# Sequence changes in a minibinder against copper chaperone PCu(A)C

The target is the copper chaperone PCu(A)C from an Omnitrophica bacterium.

Target sequence: MRTRLLIFTAVSLLACIRPASLHAMEPVQEEVLEISNAWVRGVPPVVGHTAAYMELMNPTEEEVVITAVYTAVAEHAEMHMMTMDNDRMTMRKVDEIRIPAGETFKLAPSGWHIMLIDLKGRLTPGDTVSLDLTFADGRHQGVSAVVKRMDMMAIDDEKGSHKGSHHGSMKGSHKGS

Starting binder sequence: QRRRRRFRIRGILFEFGRDDEDYPFLFMVYILYEDDEEFMREFVRALRRLGVWEEFRRWARRRRR

In silico complex, binder last:
């Protein structure tokens, strides 16, 4: 009799905790940073990696620290820092990006960026890629980054200029020398 | 006993460590200069001299089918 009462009581307690469907809500994406100009570099279908870039403004009075990035479109997302110092270029993987209070931090091709490694499928220019930023305090923020077509974003000069007709030429024109 | 690898193009020293981070670095350099034909020829030549060009190409082209 007590055992049956305990079972009913345990079930009732679990049921009372079951409005925990509110606590089982998906991690709420918060607007910790003001994020702008988020984009992913388009790459040929055969290329298995790319990079994401954005501007991160910290509107708060505290330092904000990004500790991880996730995306469903790649097996891994890594944060990197590339530097040029006295004509010396290096890069390293970093475990975090620290954004001082009130500052804007830029992720750009020749600096800090997020590398997307082992793409799971084709990235079509104009589509969006969802990224999930994890912060040191456990908060999350979603980012929608547009896939840019690099040839569409390239400067398209008229044939009347000196550009392009020689530019990316890997054809035999220079072998004639 | 750390093995650093390096190459120089146009007065710029490109220096990278060992381990898996080598290919991410080389890929970002490739992205930065891919439209520069003269640079890319020197880049390929440097990577061949270092013995890493073919593996880098395979790494860059790895993806889930």
């Amino acid at each position: 009799m007590r055992t049956r009462l305990l079972i009913f009581t345990a079930v009732s307690l679990l049921a009372c905790i079951r409005p925990a469907s509110l606590h089982a809500m998906e991690p709420v994406q918060e607007e910790v940073l003001e994020i702008s100009n988020a984009w992913v570099r388009g790459v040929p279908p055969v290329v298995g990696h790319t990079a994401a870039y954005m501007e991160l403004m910290n509107p708060t009075e505290e330092e904000v620290v990004i500790t991880a990035v996730y995306t469903a479109v790649a097996e891994h997302a890594e944060m990197h820092m590339m530097t040029m110092d006295n004509d010396r270029m290096t890069m390293r993987k970093v475990d975090e990006i620290r954004i001082p209070a009130g500052e804007t931090f830029k992720l750009a091709p020749s600096g800090w960026h997020i590398m997307l490694i082992d793409l799971k499928g084709r990235l079509t220019p104009g589509d969006t890629v969802s990224l999930d930023l994890t912060f040191a305090d456990g908060r999350h923020q979603g980012v929608s980054a547009v896939v840019k077509r690099m040839d569409m974003m390239a400067i398209d000069d008229e044939k009347g200029s000196h550009k392009g007709s020689h530019h990316g030429s890997m054809k035999g024109s220079h072998k004639g020398s | 006993q750390r093995r650093r690898r390096r190459f120089r193009i146009r007065g710029i020293l490109f220096e990278f460590g060992r381990d898996d981070e080598d290919y991410p670095f080389l890929f970002m350099v490739y992205i930065l200069y891919e439209d520069d034909e003269e640079f890319m020829r020197e880049f390929v030549r440097a990577l061949r001299r270092l013995g890493v060009w073919e593996e880098f190409r395979r790494w860059a082209r790895r993806r889930r089918r």

All structures and effects described here are what a structure prediction model expects, not measurements, and real binding may differ.

## Tryptophan 59 to serine, alanine 60 to histidine

Both positions lie in the binder's third helix. In the starting design, which is the first template, Trp59 makes a backbone hydrogen bond to target His49 and rests its side chain against His49 and Met115. Ala60 forms a backbone-to-backbone hydrogen bond with target Gly48. The double replacement is strongly disfavored by the calculation, and the template stays as it is. The model no longer places the binder with confidence, so no new contacts can be read. Serine is probably too small and polar to replace the broad tryptophan surface, though the share of histidine 60 is unknown.

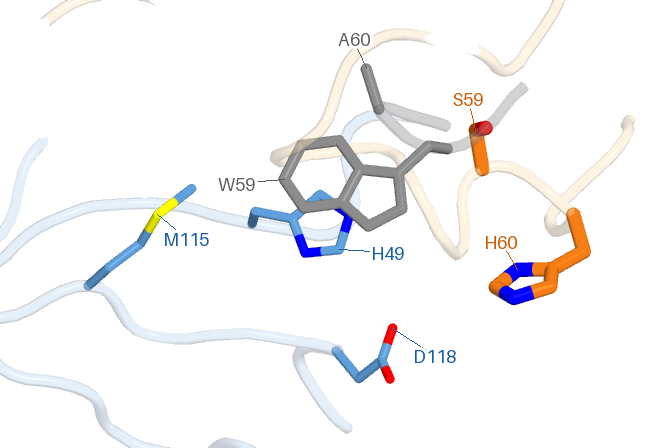
Close-up of tryptophan 59 to serine and alanine 60 to histidine near target His49, Met115 and Asp118, with old side chains gray, new ones orange and target residues blue, the variant laid onto the template's pose. In every panel, a dashed line is a polar contact in that particular model; the text goes by what most predictions agree on, which may be fewer bonds.

## Isoleucine 12 to valine, phenylalanine 25 to leucine, tryptophan 59 to leucine

These replacements touch three parts of the binder. Ile12, in strand 2, contacts target Met84. Phe25, in helix 1, reaches Met82, Met89, Thr90 and Met91. Trp59 holds the His49 and Met115 contacts described above. Together the changes are expected to hurt badly, and none is carried forward. Again the predicted placement is unreliable. All three new side chains are nonpolar but smaller, so lost contact area is a plausible cause; the design cannot say which position matters most.

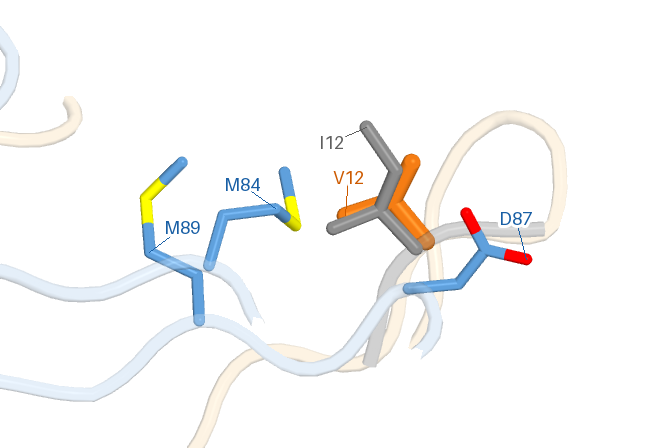
Close-up of isoleucine 12 to valine near target Met84, Asp87 and Met89, the variant laid onto the template's pose.

## Glutamate 21 to methionine, arginine 65 to glutamine

Glu21 sits in a loop and Arg65 is the binder's last residue. Neither has a steady contact with the target in the template. The pair gives a clear predicted gain, and both replacements enter the new template. Met21 now lies against target His80, Arg92 and Lys93, while Gln65 still touches nothing steadily. The binding pose also shifts: Arg62 gains hydrogen bonds to the backbone of target Val46, Leu119 and Gly121, and Arg63 loses its contacts with Pro45 and Val46. The long, nonpolar methionine may add useful contact area, but the shift prevents a firm assignment.

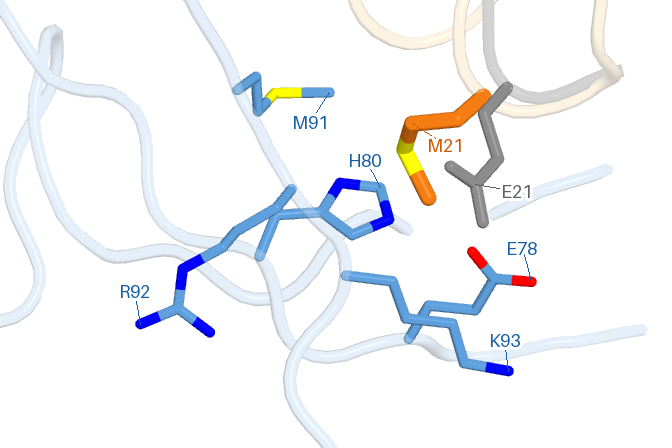
Close-up of glutamate 21 to methionine near target Glu78, His80, Met91, Arg92 and Lys93.

## Methionine 28 to glutamine, isoleucine 31 to leucine, arginine 58 to alanine

Met28 and Ile31 belong to helix 1. Met28 contacts target Ala51, Met82, Met91 and His113, and Ile31 lies against Arg41. Arg58, in helix 3, has no steady partner. The calculation rates this design far below the template, which is kept. The model gives no trustworthy placement. A likely contributor is glutamine 28, which puts a polar group among largely nonpolar target residues, but the other two changes are not separated from it.

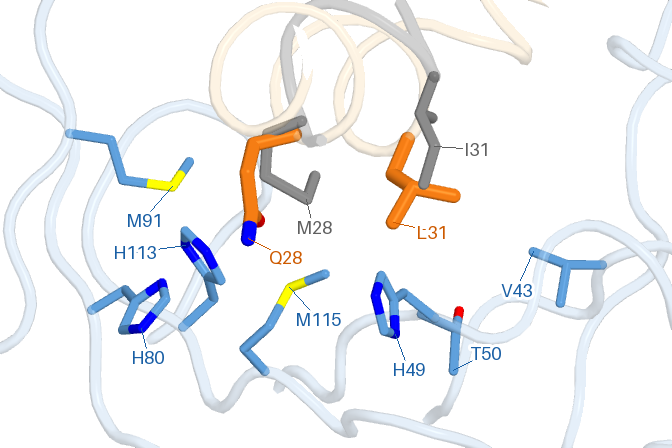
Close-up of methionine 28 to glutamine and isoleucine 31 to leucine near target Val43, His49, Thr50, His80, Met91, His113 and Met115.

## Leucine 13 to threonine, arginine 61 to threonine, arginine 62 to asparagine

Leu13, in strand 2, shares backbone hydrogen bonds with target Asp87 and Met89 and contacts Arg88. Arg61, in helix 3, contacts Val46. Arg62, in the following loop, hydrogen-bonds to the backbone of Pro45, Val46, Leu119 and Gly121. With all three replaced, the design is a better predicted binder, and it becomes the template. Thr13 and Thr61 keep the contacts of their predecessors. Asn62 is left with only light contact to Val46, Gly48 and Asp118, while a small shift in pose brings Met21 against Met91 as well. The contacts do not explain why losing the Arg62 bonds accompanies a gain.

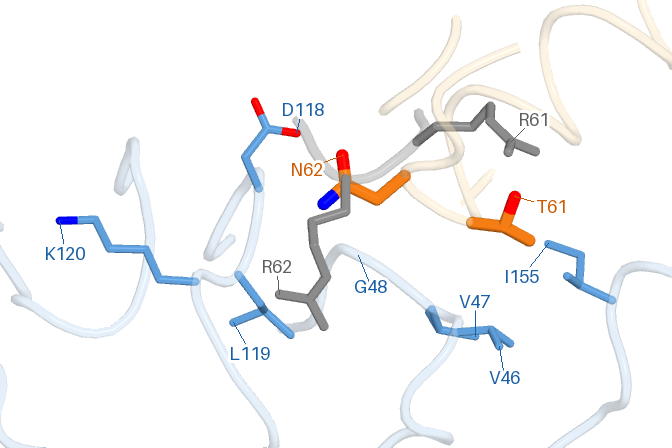
Close-up of arginine 61 to threonine and arginine 62 to asparagine near target Val46, Val47, Gly48, Asp118, Leu119, Lys120 and Ile155.

## Phenylalanine 27 to valine, tyrosine 30 to phenylalanine

Both residues are in helix 1. Phe27 contacts target Val47, His49 and Met115; Tyr30 makes only slight contact with Met153, Ala154 and Ile155. A large predicted loss follows, and the template does not change. The binder settles in a different pose, where Val27 meets Val43, Val47 and Met150, and Phe30 meets Met150, Met152 and Ile155. Valine is much smaller than phenylalanine and may not hold the original arrangement, though the two changes were made together.

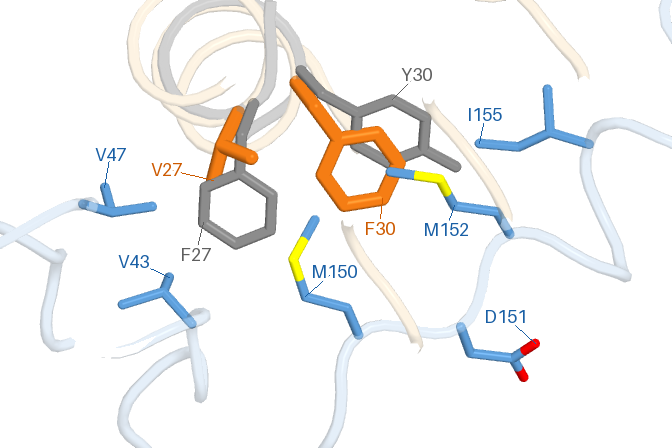
Close-up of phenylalanine 27 to valine and tyrosine 30 to phenylalanine near target Val43, Val47, Met150, Asp151, Met152 and Ile155, with the old binder laid onto the new pose.

## Aspartate 19 to methionine, glutamate 34 to proline, asparagine 62 to phenylalanine

All three positions are in loops. Asp19 has no steady contact, Glu34 forms a salt bridge with target Arg41, and Asn62 only grazes Val46, Gly48 and Asp118. The calculation strongly disfavors the combination, so the template remains. No dependable pose emerges. Proline is rigid as well as uncharged and may disturb the chain around position 34, but any of the three replacements could be responsible.

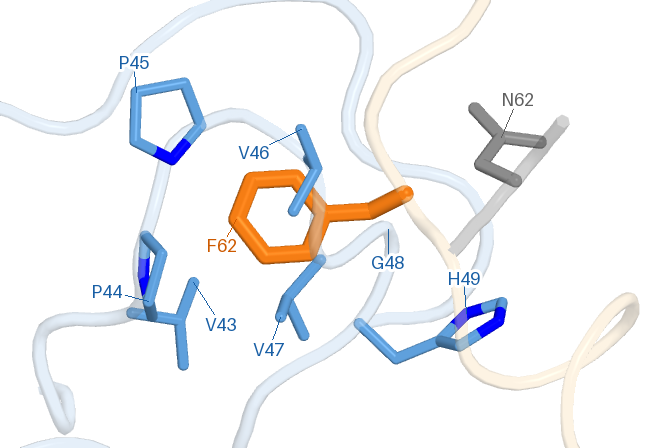
Close-up of asparagine 62 to phenylalanine near target Val43, Pro44, Pro45, Val46, Val47, Gly48 and His49, the variant laid onto the template's pose.

## Glutamate 37 to serine, tryptophan 59 to leucine

Glu37, in helix 2, has no steady contact in the template. Trp59 still has its backbone hydrogen bond to target His49 and its side chain against the same residue. This design is a much poorer predicted binder, and neither replacement is kept. Ser37 touches Met153 and binder Tyr23 moves against His49, yet Leu59 has no steady contact and Ala60 loses its backbone bond with Gly48. Leucine is nonpolar but smaller than tryptophan and lacks its ring, which may be why the helix 3 contacts slip.

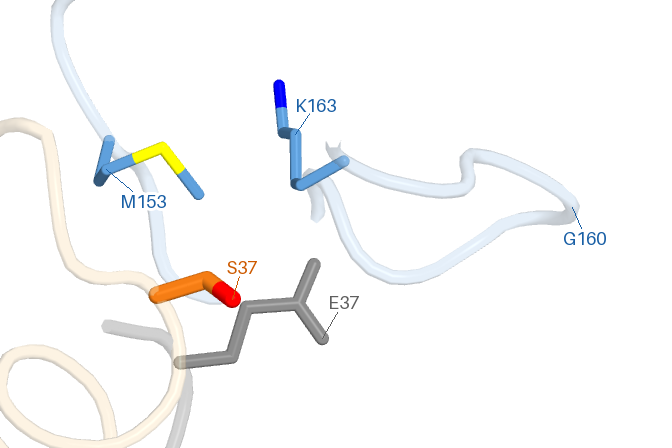
Close-up of glutamate 37 to serine near target Met153, Gly160 and Lys163.

## Isoleucine 12 to tyrosine, arginine 18 to leucine

Ile12 contacts target Met84 from strand 2, while Arg18, in a loop, has no steady partner. The pair is expected to hurt severely; the template stands. The model cannot settle on a placement. Tyrosine is larger than isoleucine and carries a polar hydroxyl, so it may fit poorly beside Met84, but leucine 18 could also contribute.

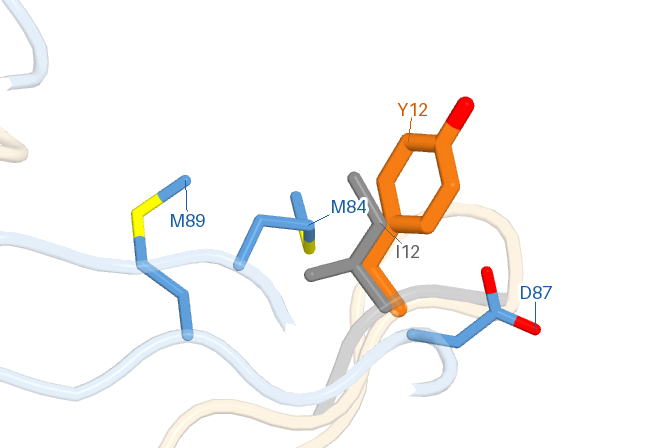
Close-up of isoleucine 12 to tyrosine near target Met84, Asp87 and Met89, the variant laid onto the template's pose.

## Arginine 18 to serine, tyrosine 30 to phenylalanine, glutamate 34 to methionine

Arg18 has no steady contact, Tyr30 touches target Met153, Ala154 and Ile155 only lightly, and Glu34 holds the salt bridge with Arg41. The calculation sees practically no difference from the template, and the replacements are not adopted. Met34 loses the salt bridge but lies against Arg41 and Met150. Ile31 gains a backbone hydrogen bond to Arg41, while Met21 loses Met91 and Arg92. Neither Ser18 nor Phe30 makes steady contact. The new nonpolar contacts of Met34 may offset the lost charge pairing.

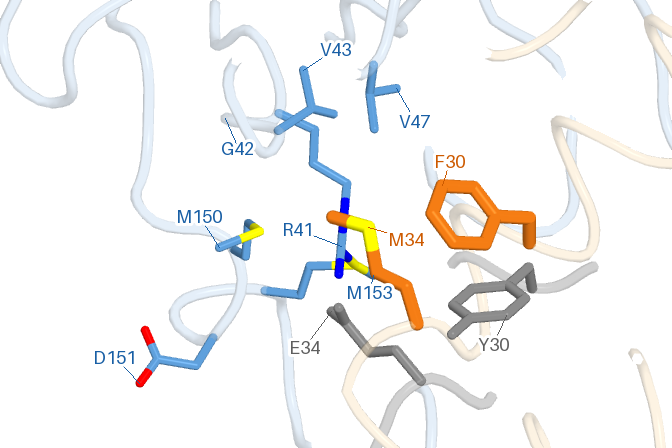
Close-up of tyrosine 30 to phenylalanine and glutamate 34 to methionine near target Arg41, Gly42, Val43, Val47, Met150, Asp151 and Met153.

## Proline 24 to methionine, alanine 60 to valine, arginine 63 to tyrosine

Pro24, at helix 1, contacts target Met115. Ala60 has its backbone bond with Gly48, and Arg63, in the loop after helix 3, has no steady contact. The combination brings a predicted loss, plain but not among the largest, and the template is retained. Met24 reaches Met115 and Ile117, Val60 adds Val47 while keeping the Gly48 bond, and Tyr63 meets His49 and Asp118. Elsewhere, Glu15 loses its backbone hydrogen bond with Met89. That loss may matter, but the contacts do not fully explain the result.

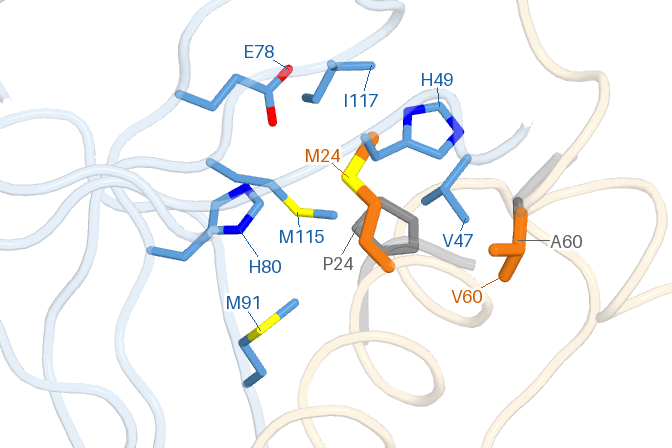
Close-up of proline 24 to methionine and alanine 60 to valine near target Val47, His49, Glu78, His80, Met91, Met115 and Ile117.

## Methionine 21 to tyrosine, tryptophan 59 to histidine, arginine 63 to histidine

Met21 lies against target His80, Met91, Arg92 and Lys93. Trp59 contacts His49 through both backbone and side chain, and Arg63 has no steady partner. The replacements are heavily disfavored by the calculation and are dropped. The predicted complex has no reliable arrangement. Histidine keeps an aromatic ring but is smaller and more polar than tryptophan, which may weaken the contact at position 59; tyrosine 21 may also play a part.

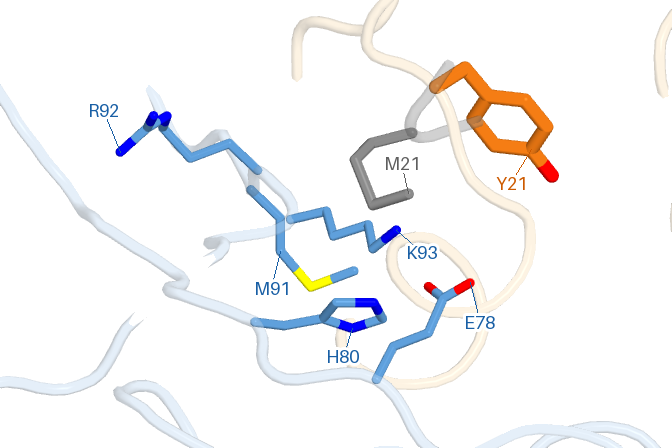
Close-up of methionine 21 to tyrosine near target Glu78, His80, Met91, Arg92 and Lys93, the variant laid onto the template's pose.

## Glutamate 15 to aspartate, tyrosine 30 to leucine

Glu15, in strand 2, forms a salt bridge with target Arg88 and a backbone hydrogen bond with Met89. Tyr30 makes its light contacts with Met153, Ala154 and Ile155. The design is a far poorer predicted binder than the template, which carries on. The pose changes: Asp15 has no steady contact, and Leu30 lies against Met150, Met152 and Ile155. Aspartate has the same charge but a shorter side chain, so it may not sustain the pairing with Arg88.

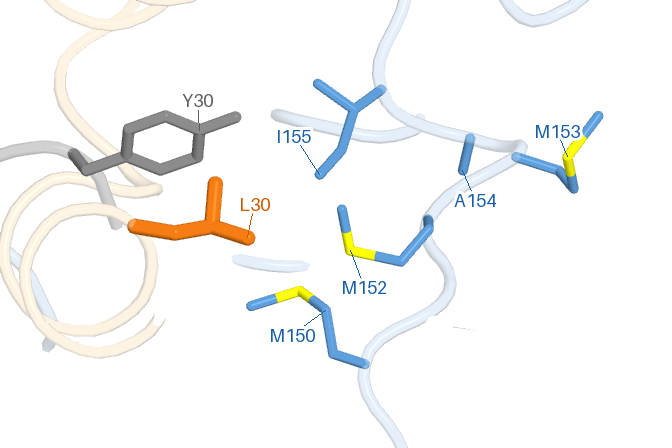
Close-up of tyrosine 30 to leucine near target Met150, Met152, Met153, Ala154 and Ile155.

## Proline 24 to alanine, isoleucine 31 to tyrosine, glutamate 34 to valine

Pro24 contacts target Met115, Ile31 lies against Arg41, and Glu34 pairs with Arg41. Changing all three is expected to hurt, though less than the most damaging combinations, and the template is unchanged. Ala24 keeps Met115. Tyr31 gains a backbone hydrogen bond to Arg41 and reaches Val43 and Met150, while Val34 swaps the salt bridge for contact with Met150. Phe27 also touches Ile155, and the Tyr30 side chain hydrogen-bonds to the backbone of Ala154 and Ile155. With so many contacts gained, the list does not explain the loss.

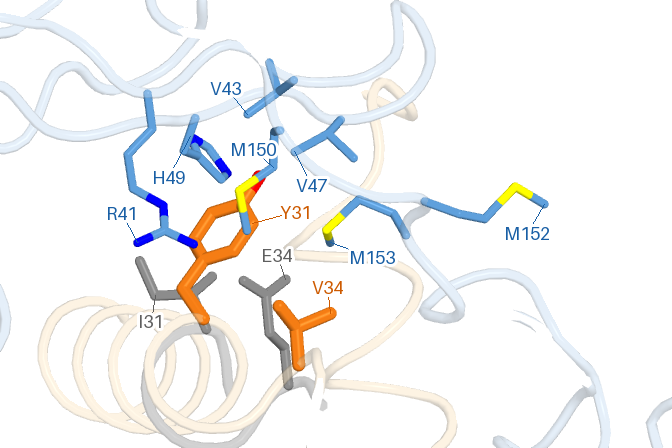
Close-up of isoleucine 31 to tyrosine and glutamate 34 to valine near target Arg41, Val43, Val47, His49, Met150, Met152 and Met153.

## Glutamate 15 to arginine, alanine 60 to glutamate

Glu15 pairs with target Arg88 and hydrogen-bonds through its backbone to Met89. Ala60 keeps its backbone bond with Gly48. A very large predicted loss results, and neither change is carried forward. The placement is too uncertain to read contacts. Arginine 15 would put like charges together beside Arg88, a probable source of repulsion, though glutamate 60 is not tested separately.

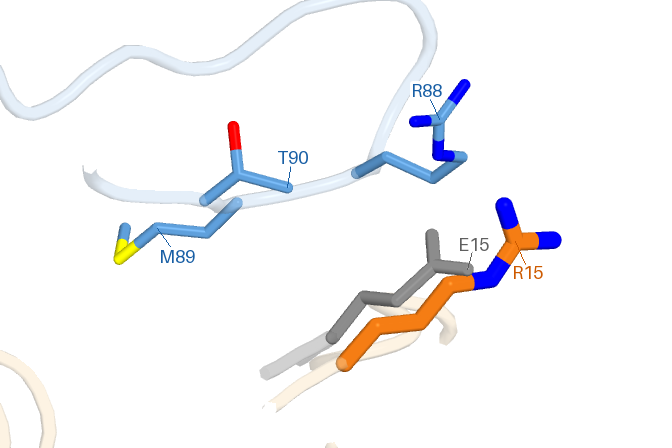
Close-up of glutamate 15 to arginine near target Arg88, Met89 and Thr90, the variant laid onto the template's pose.

## The final design

The best predicted binder is the template formed by the leucine 13, arginine 61 and arginine 62 replacements, added to methionine 21 and glutamine 65. The calculation favors it by a wide margin over the starting design.

Final binder sequence: QRRRRRFRIRGITFEFGRDDMDYPFLFMVYILYEDDEEFMREFVRALRRLGVWEEFRRWATNRRQ

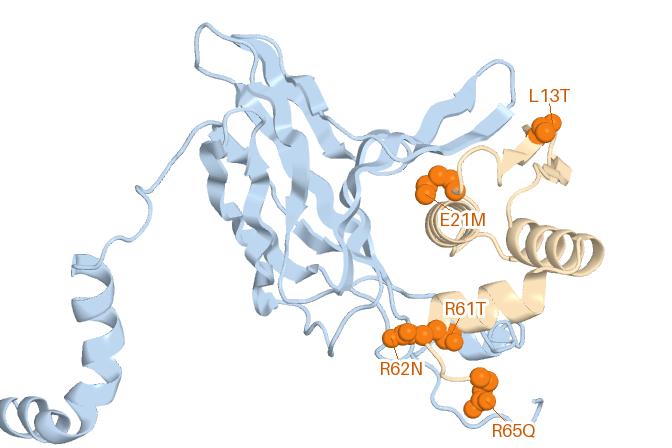
The whole final complex, with the target pale blue, the binder pale orange and the side chains that differ from the start shown as orange spheres.

## What this target wants from a binder

The predictions favor a mostly nonpolar helix 1 against the target's methionine-rich strands, with Phe25, Phe27 and Met28 making the broadest contacts. Smaller or more polar side chains there appear only in strongly disfavored combinations. Trp59 is the most consistent warning: serine, leucine and histidine all accompany large predicted losses, so a large aromatic side chain looks preferable near target His49, although it was never changed alone.

In strand 2, the predictions favor a medium-sized nonpolar residue at 12, beside Met84, and glutamate at 15, opposite Arg88. Shortening or reversing that acid goes with large losses, again in combinations. Threonine is accepted at 13, where the backbone bonds remain.

At loop position 21, methionine is favored over glutamate, and tyrosine appears only in a poor combination. Position 34 looks more tolerant: methionine is roughly neutral in company, despite losing the Arg41 salt bridge, whereas designs with valine or proline fare worse. Position 60 is best left as alanine on present evidence, and asparagine 62 is acceptable even with little contact. Extra contacts alone are a poor guide, since some designs gain several and still score as poorer predicted binders.